Nanobody design against a winged helix-turn-helix domain-containing protein from Gammaproteobacteria

Target sequence: MKQRFHPEMSAVTIDMLMHALSEPVRLNILLILDKRGLTACADVYAALGIGKTNASHHFRILRENGLIRATMIGRDLHTQIRHQELEAKFPGLVGMVLGAWREERAPEAGA

Starting nanobody, numbered sequentially rather than by an antibody scheme: QVQLVESGGGLVQAGGSLRLSCAASGSISSLDIIGWYRQAPGKQRELVAVINDEGDTVYADSVEGRSTISSDNAKNTVYLQLSSLKPEDTAVYYCNAIEYSTSYSDDAEEYWGQGTQVTVSS

Computed backbone of the complex, before any changes:
């Protein structure tokens, strides 16, 4: 399968990352992946309560701008954040962005 | 270019446990996703478990709660611990690895082992 674009990390620039990170849906996708690790795309859609077509658009932007990688595992497409590559090139960036987003969207603590 | 060799298969009584090993000819840290598939006679090959280079795991529903996949980078080996084995777990178990391309192409290299037989007797 050679139709899924994943840029080499050497080609990923800060403006590509900022573009991908500038959307609440994409930030929420990344929060799920940060918590769960390698996850089936359908499980991410279900956790967010969004439709496949809407989610596919956002996954494409995340993938093409270097935040995630998509892999067929068994019969299902799975995704993961490119943590090690991103941390090597942009130390602390992903952690800081997701940390800030958690603080901004944090629901009131409750049961 | 990478060779995968499975070991640890054999005959086991139902309810027993087995540990499968997959040794790679190169460093497993260069492989992005490594894991196990199985194929029973007359059935399609199916996922069992995979682990990525960050330690994230995915398990098939049929083995979740009864299996643990782990890696040992120093030994270039991935392990699958199976417990509470059932006759329906009888299959050839294959090691599989995915290595992402370093080019701008999204091609990935995929490697398969020769397989190891697991037979669970009632």
């Amino acid at each position: 399968m050679k139709q899924r674009f994943h840029p080499e990390m050497s080609a990923v620039t800060i403006d590509m990352l900022m573009h991908a990170l500038s959307e609440p849906v994409r930030l929420n996708i990344l929060l799920i992946l940060d918590k769960r690790g390698l996850t089936a795309c359908a499980d991410v859609y279900a956790a967010l309560g969004i439709g496949k077509t809407n989610a596919s658009h956002h996954f494409r932007i995340l993938r093409e701008n270097g935040l995630i990688r998509a892999t067929m595992i068994g019969r299902d497409l799975h995704t993961q954040i490119r943590h090690q590559e991103l941390e090597a090139k942009f130390p602390g960036l992903v952690g800081m962005v997701l940390g800030a987003w958690r603080e901004e969207r944090a629901p009131e603590a409750g049961a | 270019q990478v060779q995968l060799v499975e070991s640890g298969g054999g005959l086991v009584q139902a309810g027993g446990s087995l540990r499968l090993s997959c040794a790679a000819s190169g460093s497993i840290s260069s492989l992005d996703i490594i894991g196990w598939y199985r194929q029973a006679p007359g059935k399609q090959r199916e996922l069992v478990a995979v682990i990525n280079d960050e330690g994230d795991t995915v398990y098939a529903d049929s083995v979740e709660g009864r299996s643990t996949i782990s890696s040992d980078n120093a030994k270039n080996t991935v392990y699958l611990q199976l417990s509470s084995l059932k006759p329906e777990d009888t299959a050839v178990y294959y090691c599989n690895a995915i290595e992402y391309s370093t080019s701008y192409s999204d091609d990935a290299e995929e490697y398969w082992g020769q397989g190891t037989q697991v037979t669970v007797s009632s």

All structures and effects on binding described here are computed predictions, not laboratory measurements.

Step 1. The starting nanobody, the first template, receives D to P at position 56 and Y to T at position 100. In CDR2, D56 rests against target G37 and L38 and hydrogen-bonds to the L38 backbone; in CDR3, Y100 covers target R69 and T71 and bonds to T71. Predicted binding is greatly reduced. No reliable pose emerges, perhaps because both the carboxylate and the broad ring are gone.

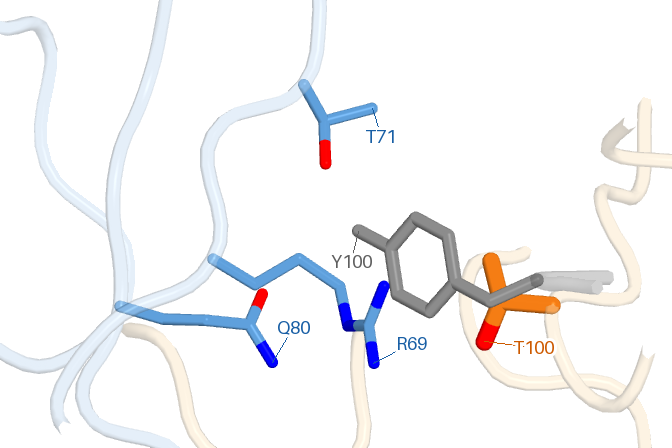
Y to T at position 100, overlaid on the earlier pose near target R69, T71 and Q80, with the old side chain gray, the new orange and the target blue. Each close-up shows one of several predicted models, with close polar atoms joined by dashes; the text goes by what most predictions agree on, which may be fewer bonds.

Step 2. The edits are E to L at position 54 and A to E at position 108. E54 contacts target helix residues H83 and Q84 and hydrogen-bonds to their backbone, while A108 has no steady partner. The pair is expected to enhance affinity and becomes the template. L54 retains the packing, and E108 bonds to target T71. Binder Y100 gains a bond to target Q80, while N52 and D53 lose theirs to target Q80 and Q84. Either nonpolar packing at the helix or the added bonds could explain the gain.

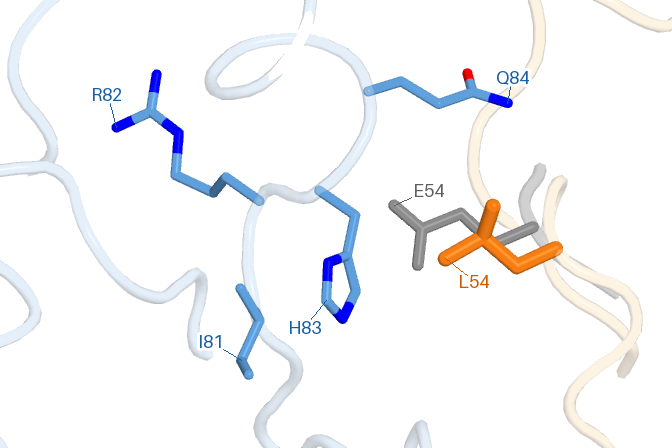
E to L at position 54, beside target H83 and Q84.

Step 3. The edit is N to Y at position 52, where the asparagine only grazes target L38 and Q80. It is predicted to be highly damaging. The complex cannot be modelled confidently, which suggests there is too little room for a ring.

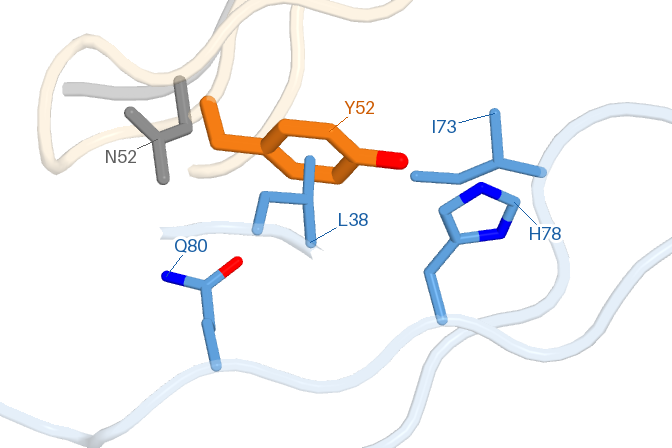
N to Y at position 52, overlaid on the earlier pose near target L38 and Q80.

Step 4. D to N at position 56 comes with V to T at position 58. D56 holds the target's G37–L38 loop, and V58 lies against target L38 and H78. The variant is predicted to bind much worse. Its placement is uncertain although both edits preserve shape, so the charge at 56 or the nonpolar surface at 58 may matter.

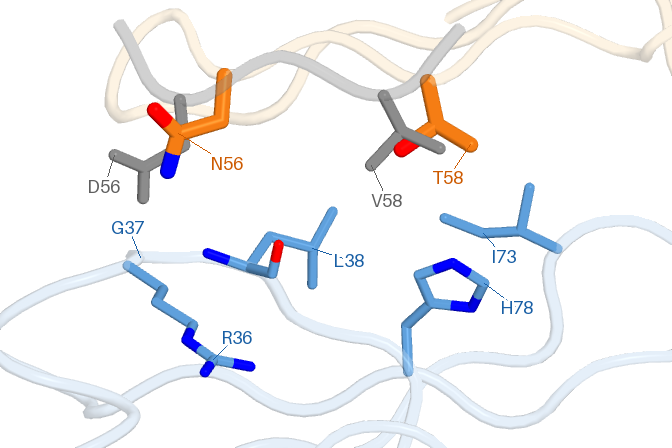
D to N at position 56 and V to T at position 58, near target G37, L38 and H78.

Step 5. The edit is D to S at position 53, where the aspartate only brushes target Q84. Predicted binding is improved, and this becomes the template. S53 hydrogen-bonds to Q84, and binder N52 recovers its bond to target Q80. A small, neutral hydroxyl probably suits this spot better than a carboxylate.

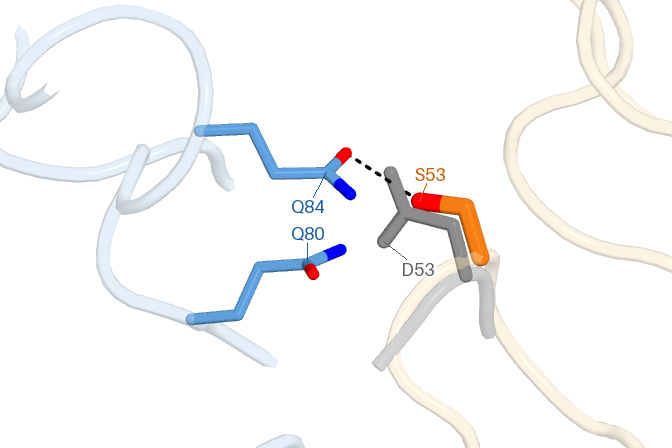
D to S at position 53, with target Q80 and Q84.

Step 6. D to H at position 56 and V to P at position 58 replace the residues flanking target L38. They are expected to reduce affinity sharply. No dependable pose results; histidine may not reproduce the backbone bond, and proline may distort the binder's strand.

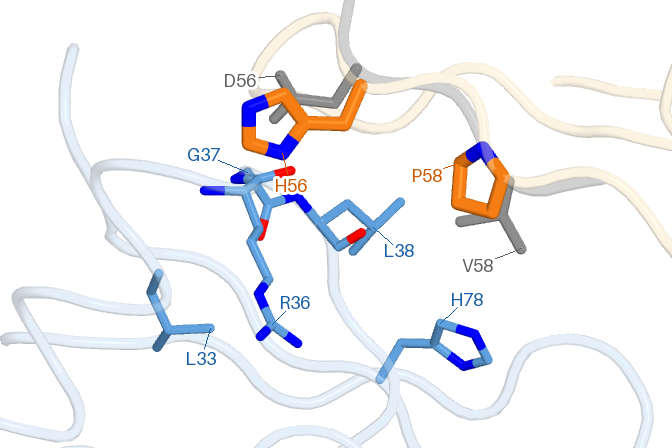
D to H at position 56 and V to P at position 58, overlaid on the earlier pose near target L38 and H78.

Step 7. The edits are S to D at position 53 and E to Y at position 108. S53 bonds to target Q84, and in this template E108 leans on target Q3. Predicted binding is much reduced. D53 has only slight contact with Q84, and Y108 meets target M1. Undoing step 5 likely explains part of the loss, with tyrosine perhaps adding the rest.

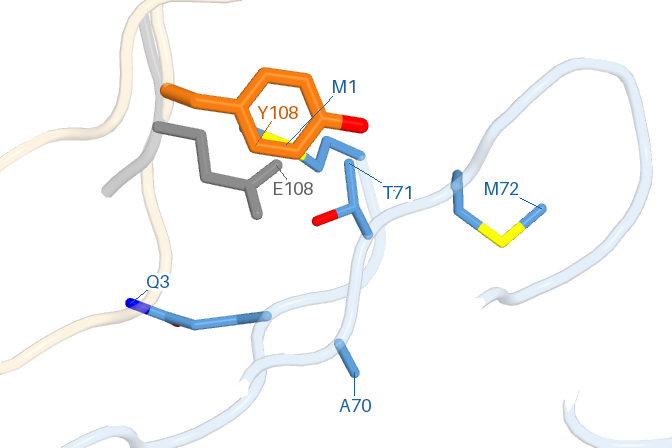
E to Y at position 108, near target M1, Q3 and T71.

Step 8. CDR3 receives D to M at position 106 and D to W at position 107. D106 sits against target R4 and F5, while D107 skims target M1 and K2. The variant is predicted to bind worse. M106 keeps only F5, W107 meets target Q3, and binder D32 replaces Y100 in bonding to target Q80. Large nonpolar side chains may suit this basic N-terminal stretch poorly.

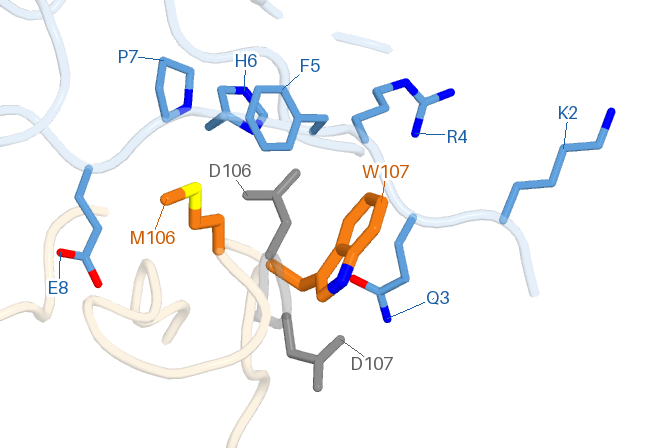
D to M at position 106 and D to W at position 107, along target K2 to F5.

Step 9. L to Y at position 54 accompanies S to E at position 103. L54 contacts target H83 and Q84, and the S103 backbone bonds to target E8. The pair is predicted to be very damaging. With no trustworthy pose, crowding at the helix and repulsion from E8 are both possible causes.

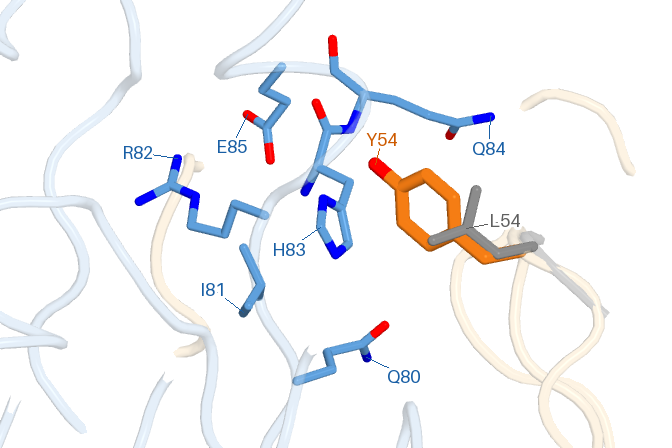
L to Y at position 54, overlaid on the earlier pose near target H83 and Q84.

Step 10. The edits are N to D at position 52, which bonds to target Q80, and L to K at position 54, which touches target H83 and Q84. Predicted binding is greatly reduced. The model finds no convincing arrangement, possibly because either new charge is costly to bury.

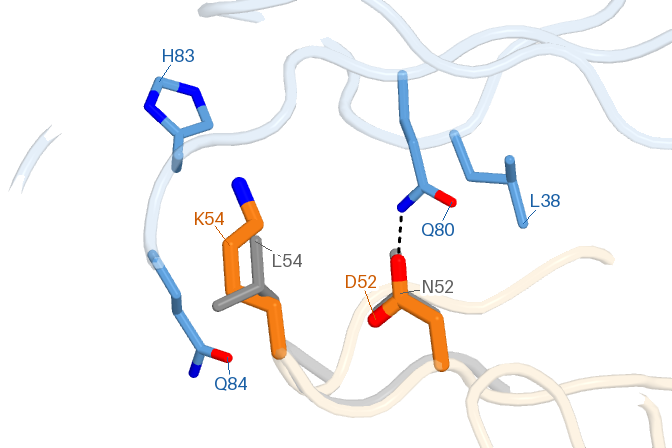
N to D at position 52 and L to K at position 54, near target Q80, H83 and Q84.

Step 11. N to Y at position 52 and D to L at position 56 replace the partners of target Q80 and the L38 backbone. They are expected to reduce affinity severely. The pose is unreliable, and since Y52 alone had this effect in step 3, little can be concluded about L56.

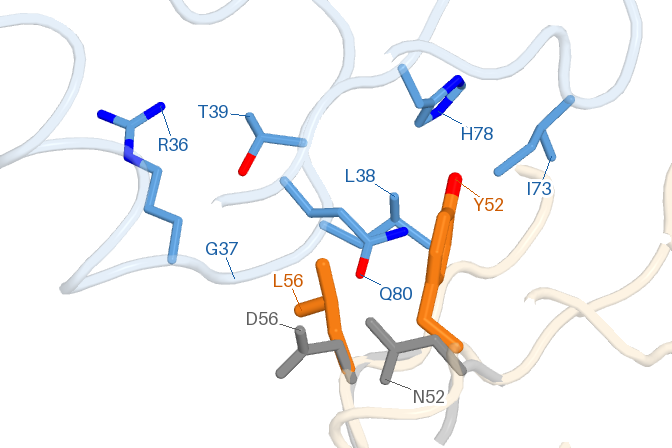
N to Y at position 52 and D to L at position 56, overlaid on the earlier pose near target L38 and Q80.

Step 12. The edits are I to V at position 98 and Y to I at position 100. Both old residues touch target T71; Y100 also covers target R69 and bonds to T71 and Q80. The variant is predicted to bind far worse. No confident complex forms, plausibly for lack of the tyrosine's ring and hydroxyl, though the shorter V98 may contribute.

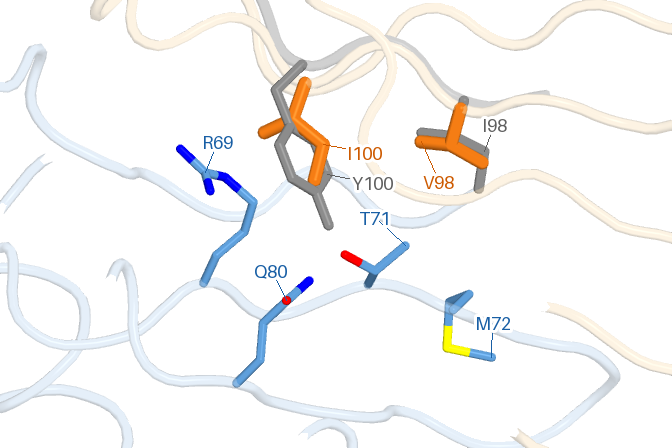
I to V at position 98 and Y to I at position 100, near target R69, T71 and Q80.

Step 13. The edit is L to M at position 54, against target H83 and Q84. It is predicted to be tolerated, with no clear gain, so the template keeps leucine. M54 makes the same contacts, suggesting that either medium-sized nonpolar side chain fits.

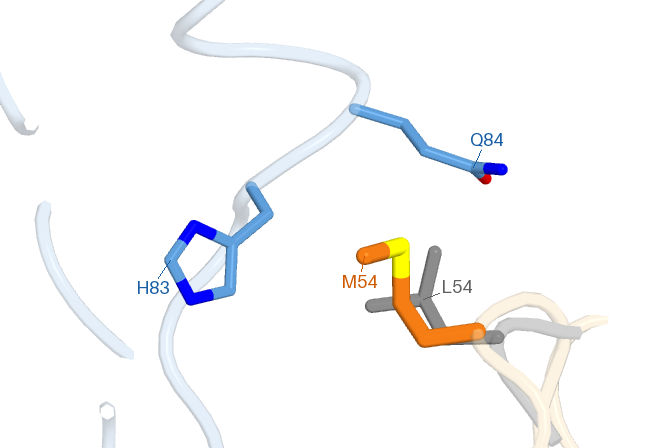
L to M at position 54, beside target H83 and Q84.

Step 14. The edit is I to T at position 33, a CDR1 residue resting on target strand residues T71 and I73. Predicted binding is sharply reduced. The binder has no well-defined placement, probably because a smaller, polar side chain covers I73 poorly.

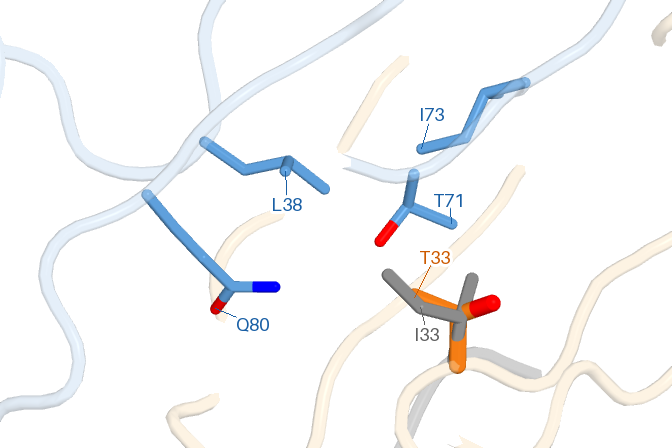
I to T at position 33, near target T71 and I73.

Step 15. The same contact with target T71 and I73 receives I to F at position 33. This is predicted to be strongly damaging. F33 keeps both partners and reaches target L38; binder L47 gains target G74, while L54 loses target H83. The contacts do not fully explain the loss, but the ring may shift the binder out of its best fit.

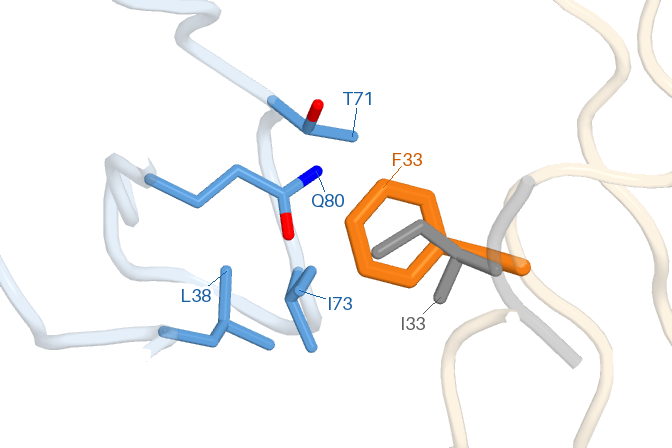
I to F at position 33, with target L38, T71 and I73.

Step 16. V to D at position 58 comes with S to Y at position 103. V58 contacts target L38 and H78, and S103 bonds through its backbone to target E8. The variant is predicted to bind much worse. No credible pose appears; a charge against L38 is a likely cause, though bulk at 103 could also interfere.

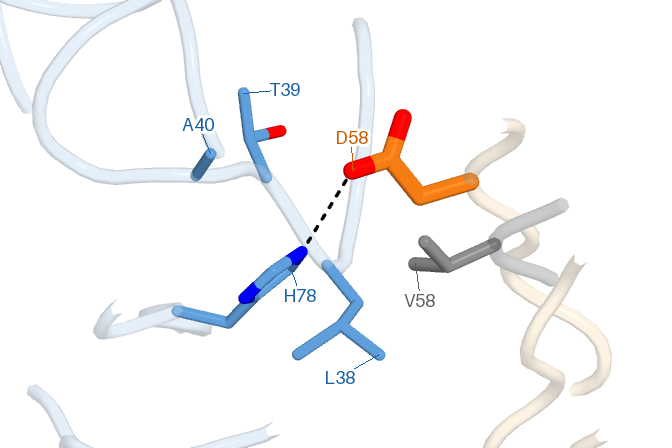
V to D at position 58, near target L38 and H78.

Step 17. The edit is D to E at position 56, which touches target G37 and L38 and bonds to the L38 backbone. It is expected to reduce affinity. E56 keeps the bond and the G37 contact but stops packing against L38, so the extra methylene seems to loosen the fit.

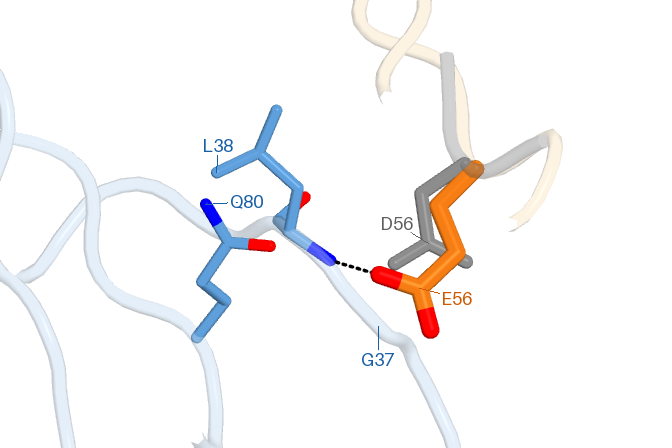
D to E at position 56, beside target G37 and L38.

Step 18. The edits are S to G at position 103 and D to S at position 106. The S103 backbone bonds to target E8, and D106 contacts target R4 and F5. Together they are predicted to be advantageous and enter the template. G103 makes a backbone-to-backbone bond with target H6, while S106 just grazes target Q3. Binder T102 now touches target P7 and bonds to E8, and the S101 backbone bonds to target R69, although the bonds from N52 to target Q80 and Y100 to target T71 are lost. Smaller residues may let CDR3 settle closer, but neither edit is tested alone.

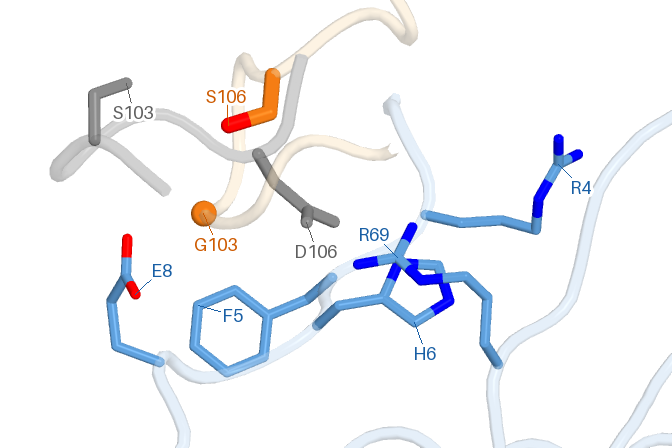
S to G at position 103 and D to S at position 106, near target R4, F5, H6 and E8.

The step 18 design is the best overall, with a confidently modelled interface, and is predicted to bind far better than the start. It carries forward S53, L54, G103, S106 and E108.

Final sequence: QVQLVESGGGLVQAGGSLRLSCAASGSISSLDIIGWYRQAPGKQRELVAVINSLGDTVYADSVEGRSTISSDNAKNTVYLQLSSLKPEDTAVYYCNAIEYSTGYSSDEEEYWGQGTQVTVSS

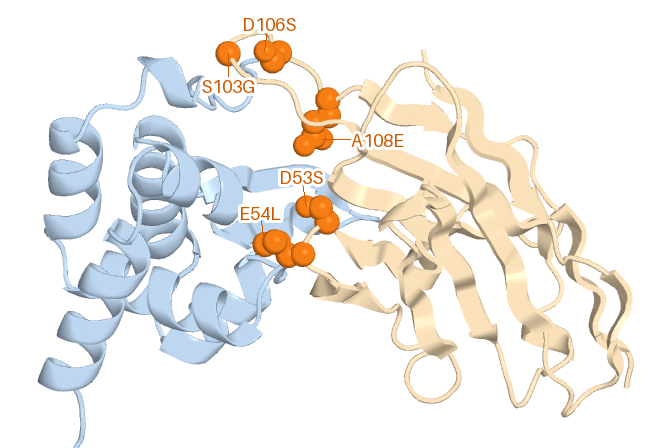
The final complex, with the target pale blue, the binder pale orange and side chains that differ from the start as orange spheres.

The predictions favor nonpolar cover for target I73, supplied by binder I33, L47 and V50, with isoleucine preferred over threonine or phenylalanine at 33. Next to these, framework Y37 bonds to the target G74 backbone. Around target L38 they favor a short carboxylate at 56 and a small nonpolar residue at 58, although 58 is never edited alone. At the target's H83–Q84 helix they favor serine at 53 and leucine or methionine at 54.

In CDR3, the favored arrangement has tyrosine at 100 across target R69 and T71 and bonded to Q80, glutamate at 108 bonded to T71, and small residues at 103 and 106, with the loop running along target F5 to E8. The predictions argue against tyrosine at 52, aspartate at 53 and lengthening D56. Less certainly, because the evidence comes from paired edits, they also disfavor polar or charged residues at 58, losing Y100, and added bulk at 103 or 106 to 108.